Mutational analysis of a minibinder against a MarR family regulator

The target is a bacterial winged helix-turn-helix transcriptional regulator of the MarR family, and the sequence used may be a single domain of it. Its binding site is mostly helical, with adjoining loops, and presents tyrosines and aliphatic side chains alongside a few charged residues.

Target sequence: MYKPLLDKIGVTYPQYLALLVLWEHGRVSVKKMGELLYLDSGTLTPMLKRMQEQGLVICERSQEDERVVLVSLTEKGASLRDKA

Starting minibinder: SPKRDALGYAVIALNAMLTALKKEGSRTAKKTIKELVPIYQKLFKELDRVIPEEEAEEAAQNQ

Backbone model:
């Protein structure tokens, strides 16, 4: 069951899916994450904001194209991989 | 919570199914993906709505 793992890490099922993407692919755009998770940015953005508030990820605009939002792991978000 | 758990299992399972079908890549798999994505997205959004509601209730109980 995923619930004991999620309780140990302290994340929700949706957040866990986003972490899996970041652990495997590294820094990705919100658009790319949506392609990988079969979700649009409108669904992802509220969840990613909560993850940023929890210190798991950093969302920032690309210096190359400000219309692109990039998502990367914090040290805390990266460290949860070892517990998974 | 049974509701949160059921939605979580459904979302995880559907994500795994979509990933497997995408790898397989046949015409049938692509058609099946198109049919499953709306269901997956609906359940994902419902789970995302339910989680903050339950966390607020749990926090109130612990305060």
């Amino acid at each position: 069951m995923y619930k004991p793992l999620l309780d140990k890490i302290g994340v929700t099922y949706p957040q866990y899916l986003a972490l899996l993407v970041l652990w495997e692919h590294g820094r990705v755009s919100v658009k790319k994450m949506g392609e990988l998770l079969y979700l649009d940015s409108g669904t992802l953005t509220p969840m990613l904001k909560r993850m940023q508030e929890q210190g798991l990820v950093i969302c920032e605009r690309s210096q190359e194209d400000e219309r692109v939002v990039l998502v990367s792991l914090t040290e805390k978000g990266a460290s949860l991989r070892d517990k998974a | 919570s049974p509701k949160r758990d059921a939605l979580g299992y459904a979302v995880i399972a559907l994500n795994a199914m979509l990933t497997a079908l995408k790898k397989e890549g046949s015409r049938t798999a692509k058609k099946t993906i198109k049919e499953l994505v709306p269901i997956y997205q609906k359940l994902f959004k419902e789970l995302d709505r339910v989680i903050p509601e339950e966390e607020a209730e749990e926090a109130a109980q612990n305060q």

The starting design engages the target through two helices. Helix 1 places Ile12 against target Tyr2, Tyr13 and Leu17, and also reaches target Tyr38. Helix 2 runs from the target's Tyr38 and Leu39 loop past its Pro14. Each mutant is built on and compared with the running best, initially the starting design. All structures and binding effects here come from computation, not from measurement.

1. F44H is predicted to be very harmful. In helix 2 of the binder, Phe44 lies against target Pro14, Leu39, Thr43 and Met47, whereas the histidine mutant cannot be placed with confidence. A smaller, more polar ring probably suits this largely nonpolar pocket poorly.

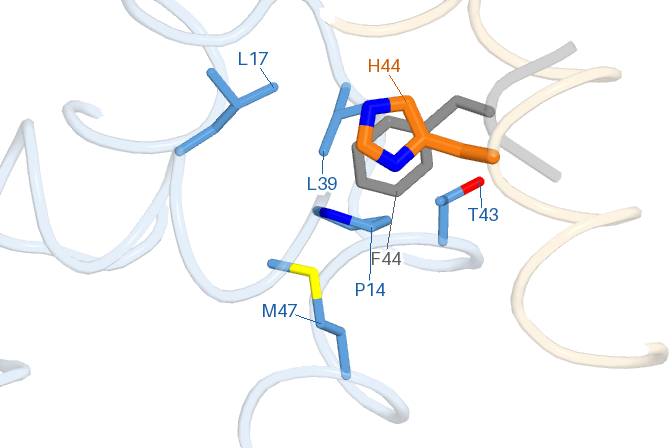
F44H beside target Pro14, Leu17, Leu39, Thr43 and Met47, with the old side chain in gray, the new in orange and target residues in blue. The close-ups each come from a single predicted structure, whose polar contacts are dashed; a bond that most other predictions lack is treated as absent in the text.

2. K45S underperforms the running best in silico. Binder Lys45, in helix 2, rests on target Thr43, which serine only grazes. Binder Gln41 shifts its hydrogen bond from the backbone of target Tyr38 to that of Asp40, and binder Ile51 leaves target Pro14. Some new packing elsewhere apparently fails to make up for the shorter side chain.

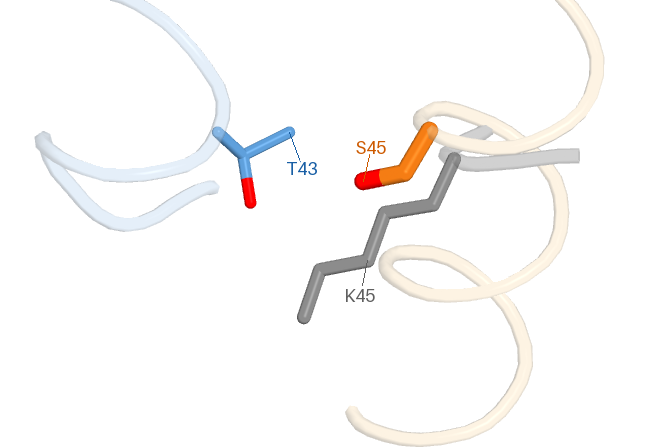
K45S shown with target Thr43.

3. R4I/K23R is predicted to boost binding and becomes the running best. In helix 1, Ile4 packs against target Tyr13, which arginine hardly reached, while position 23 has no stable contact before or after. Binder Asp5 gains a hydrogen bond to target Tyr13, and binder Tyr9 and Tyr40 gain packing against target Tyr2 and Leu37, respectively. Nonpolar contact between isoleucine and the tyrosine ring is a plausible cause, but neither mutation is tested alone.

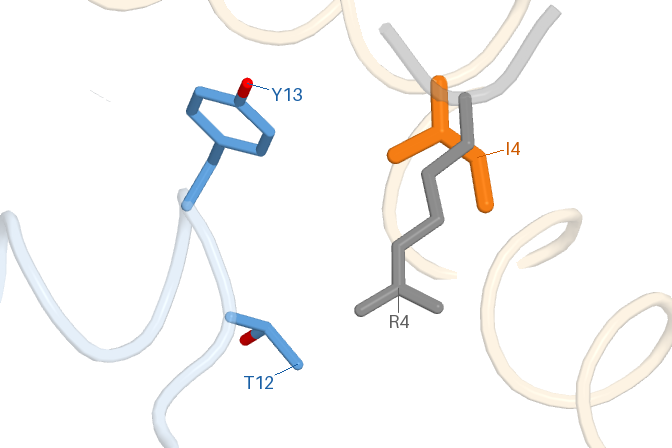
R4I shown with target Thr12 and Tyr13.

4. G8I/I12F underperforms by a wide margin in silico. Of the three target residues that Ile12 holds in helix 1, Phe12 keeps only Tyr2, and binder Ile8 merely brushes that same residue. Binder Ile4 and Asp5 also lose their contacts with target Tyr13. Added bulk on successive turns may keep the helix from seating, although the two effects cannot be separated.

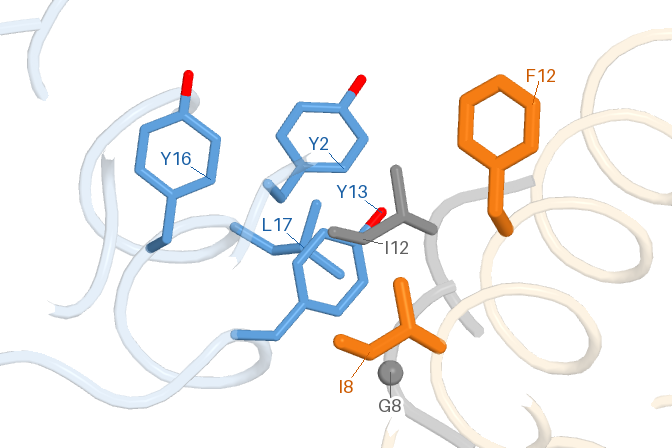
G8I/I12F near target Tyr2, Tyr13, Tyr16 and Leu17.

5. D5E/F44L is predicted to diminish binding sharply. Binder Asp5 packs against target Lys3 and hydrogen-bonds to Tyr13, and the longer glutamate does neither. Binder Leu44 retains target Pro14 and Leu39 but gives up Leu17, Thr43 and Met47. Both mutations preserve charge or hydrophobicity, which suggests that length and shape matter at one or both sites.

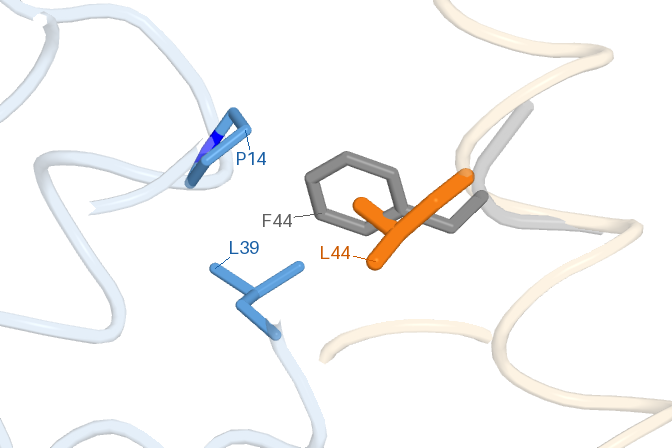
F44L with target Pro14 and Leu39, the old binder superimposed on the new pose.

6. Y9D is predicted to be harmful. In helix 1, Tyr9 lies against target Tyr2 and Tyr13. Aspartate instead contacts target Met1 and hydrogen-bonds to the backbone of Met1 and Tyr2, while the bond from binder Asp5 to target Tyr13 disappears. In this design, the new polar contacts seem not to repay the lost aromatic packing.

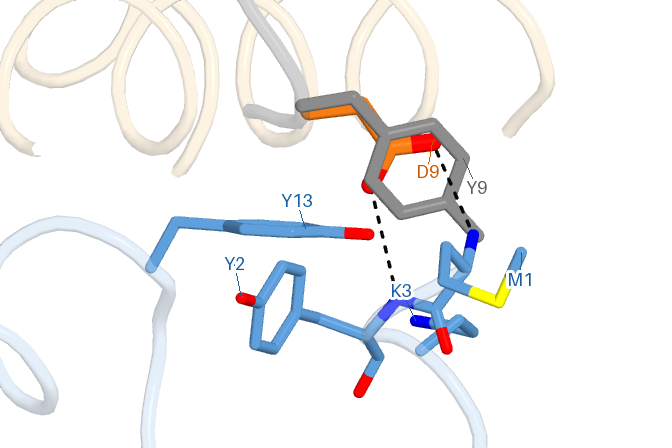
Y9D beside target Met1, Tyr2, Lys3 and Tyr13.

7. With D5A/I12Y, the design strongly underperforms in silico. Binder Ala5 cannot form the side-chain hydrogen bond to target Tyr13, and binder Tyr12 keeps Tyr13 but loses target Tyr2 and Leu17. Binder Ile4 and Asn15 lose packing too. As with phenylalanine, an aromatic ring may fit position 12 badly, though each comes with a second mutation.

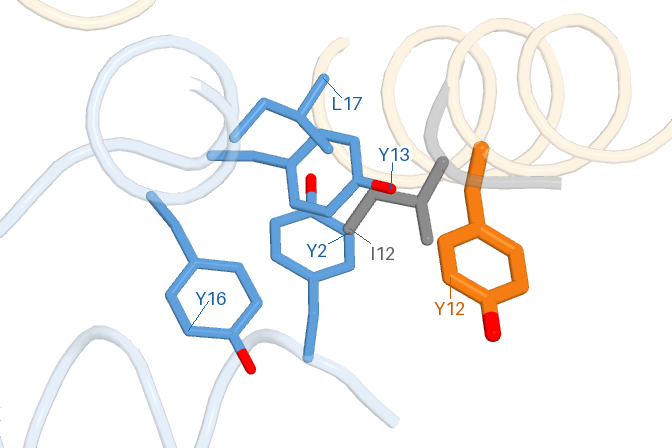
I12Y among target Tyr2, Tyr13, Tyr16 and Leu17.

8. L47R is predicted to diminish binding greatly. Both side chains at this helix 2 position pack against target Pro14, so the local contact does not explain the result. Elsewhere, despite some gains, binder Ile51 loses target Pro14, and binder Ile4 and Asp5 lose target Tyr13. A long, charged side chain on a nonpolar patch may unsettle both helices.

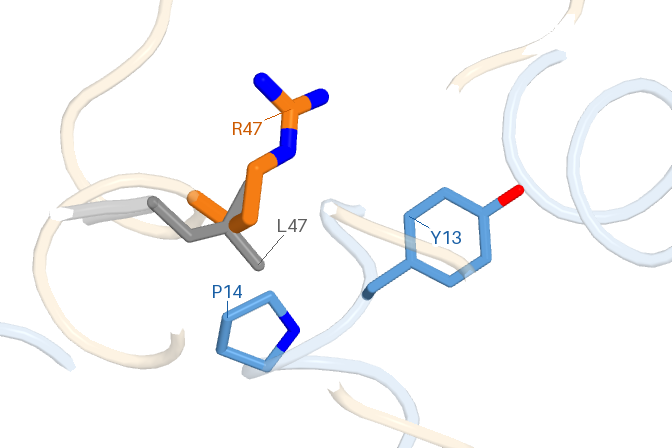
L47R shown with target Tyr13 and Pro14.

9. V11A/F44L is predicted to be highly harmful. In helix 1, Ala11 gives up only a marginal contact with target Leu17. Binder Leu44 again falls short of target Thr43 and Met47, and binder Tyr40 and Lys45 again lose packing. Leucine is never tested alone, but the repeated pattern suggests that the pocket needs the reach of phenylalanine.

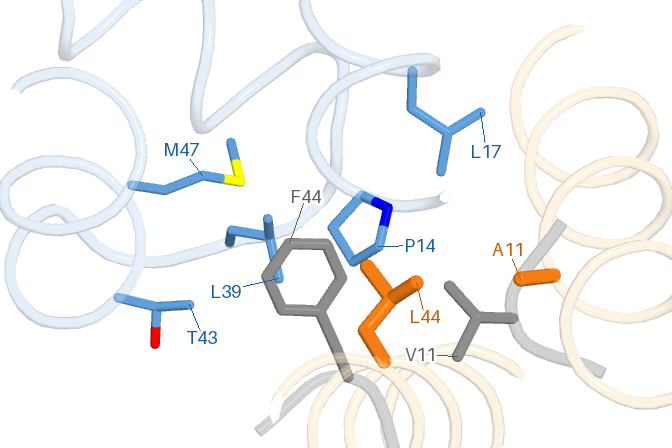
V11A/F44L with target Pro14, Leu17, Leu39, Thr43 and Met47.

10. N15W outperforms the running best in silico and is carried forward. In helix 1, Asn15 contacts only target Leu17. Tryptophan spans target Leu17, Leu20, Leu37 and Tyr38 and hydrogen-bonds to the backbone of Leu36. Binder Leu18, Lys22 and Val37 also gain contacts with target Tyr38. The indole probably suits this leucine-rich patch because it combines a broad nonpolar face with a hydrogen-bond donor.

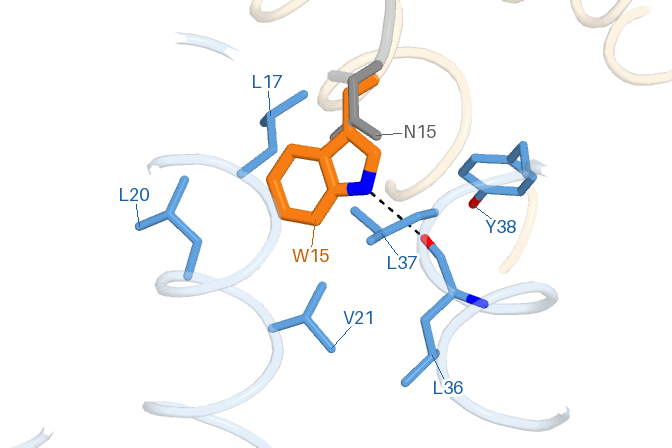
N15W among target Leu17, Leu20, Val21, Leu36, Leu37 and Tyr38.

11. Y9D/A16H is predicted to be harmless but no real gain, so the running best stands. Binder Asp9 trades packing against target Tyr2 for a bond to its backbone and contact with Met1. Binder His16, also in helix 1, only skims target Tyr2, and binder Lys45 gains a salt bridge to target Asp40. Either His16 or the Trp15 background might explain why the earlier cost of Y9D is not seen.

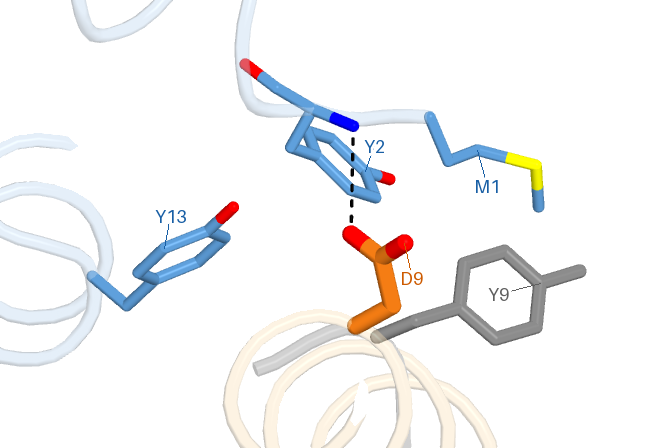
Y9D near target Met1, Tyr2 and Tyr13.

12. Y9D/D48V performs about level with the running best in silico and is not kept. Binder Asp9 again bonds to the backbone of target Met1 and Tyr2. In helix 2, Val48 replaces a glancing contact with target Arg50 by packing against Pro14. Binder Thr19 loses its hydrogen bonds to target Tyr38, and binder Phe44 exchanges target Met47 for Leu17. Gains and losses may cancel.

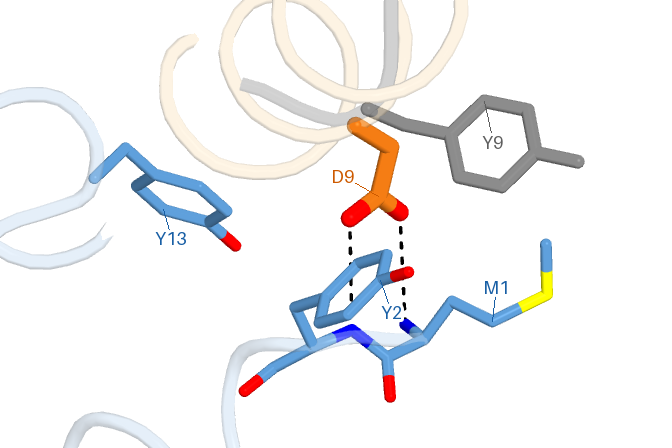
Y9D in this mutant, with target Met1, Tyr2 and Tyr13.

13. D5S/I12L is predicted to diminish binding. Binder Ser5 makes only faint contact with target Lys3 and Tyr13 and lacks the hydrogen bond of aspartate. Binder Leu12 keeps target Tyr2, Tyr13 and Leu17 but misses Tyr16, which isoleucine reaches in the running best. The lost bond, the altered branching or both could be responsible.

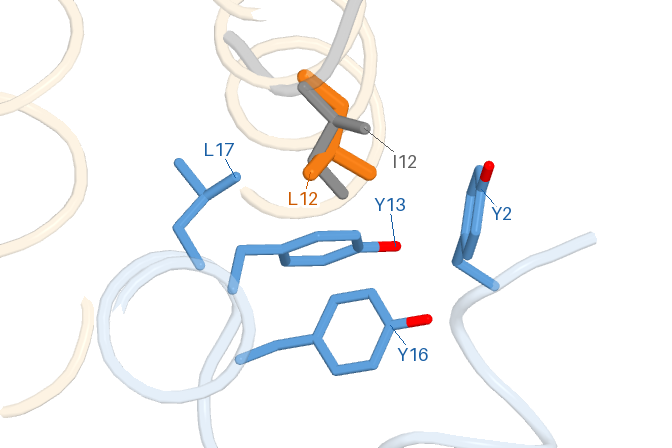
I12L beside target Tyr2, Tyr13, Tyr16 and Leu17.

14. D48V/P52A is predicted to be helpful, and this mutant becomes the running best. In helix 2, Val48 again settles against target Pro14, while neither proline nor alanine at position 52 holds a lasting contact. Binder Glu55 gains a salt bridge to target Arg50, and binder Tyr9 gains packing against target Tyr13. Valine plausibly suits the nonpolar ring of Pro14, and removing the binder's proline may let a more regular helix position Glu55. Neither mutation is tested alone.

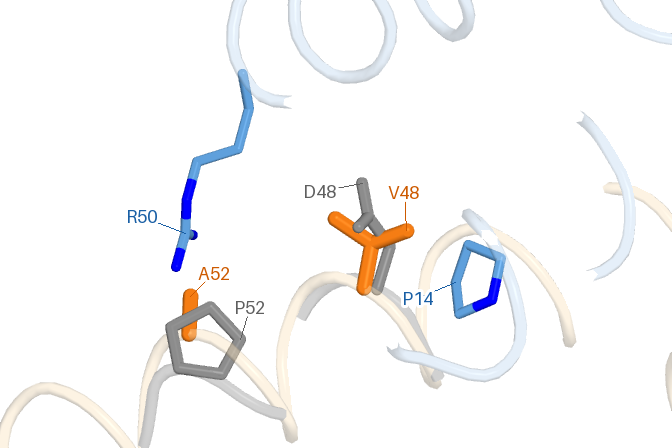
D48V/P52A shown with target Pro14 and Arg50.

15. I51L is predicted to leave binding about unchanged and is not adopted. Either side chain at this helix 2 position covers target Thr12 and Pro14, although binder Lys22 loses its distant contact with target Tyr38. The site appears to accept either branching pattern.

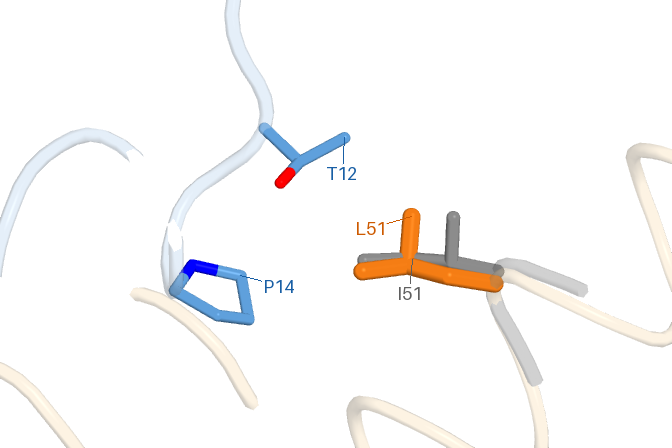
I51L beside target Thr12 and Pro14.

16. K45A/E55D roughly matches the running best in silico and does not replace it. In helix 2, Ala45 removes what is by now a slight contact with target Thr43. The shorter Asp55 loses the salt bridge to target Arg50, and binder Val48 loses target Pro14. These losses do not explain the neutral outcome, but they suggest that the salt bridge is dispensable.

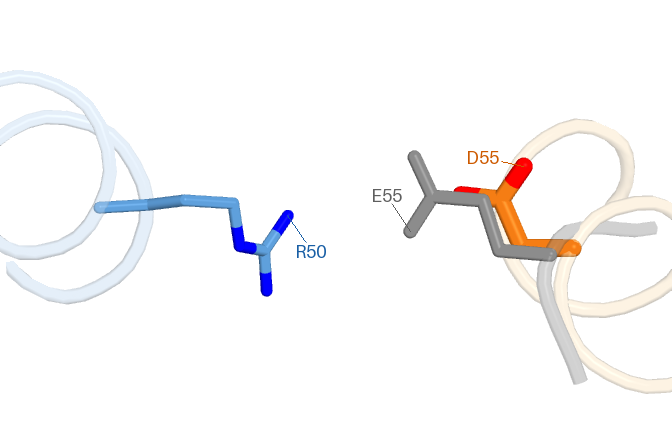
E55D shown with target Arg50.

The best design overall is mutant 14, which carries R4I/N15W/K23R/D48V/P52A. It far outperforms the starting design in silico, and its interface is predicted with confidence.

Final sequence: SPKIDALGYAVIALWAMLTALKREGSRTAKKTIKELVPIYQKLFKELVRVIAEEEAEEAAQNQ

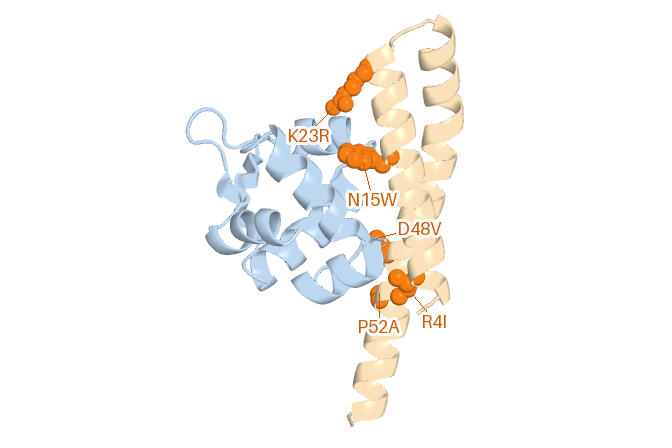
The whole final complex, with the target in pale blue, the binder in pale orange and side chains that differ from the start as orange spheres.

Against this target, the predictions favor closely fitted nonpolar side chains on both helices, supported by a few hydrogen bonds. On helix 1, they favor Ile4, Asp5 and Ile12 around target Tyr13, with aspartate accepting a hydrogen bond and Ile12 also reaching target Tyr2, Tyr16 and Leu17. Binder Tyr9 is preferred to aspartate in the one direct comparison. Position 15 favors tryptophan, which covers the target's leucine patch and joins binder Leu18, Lys22, Val37, Tyr40 and Gln41 around target Tyr38.

On helix 2, the predictions favor phenylalanine at position 44 and aliphatic side chains at 47, 48 and 51 around target Pro14, with isoleucine or leucine serving at 51. The final model has salt bridges from binder Arg23 to target Glu24 and from binder Glu55 to target Arg50, but neither is shown to be necessary. The predictions disfavor histidine at 44, arginine at 47 and, in the starting design, serine at 45. On the weaker evidence of paired mutations, they also disfavor leucine at 44, added bulk at 8, aromatic residues or leucine at 12, and replacement of Asp5.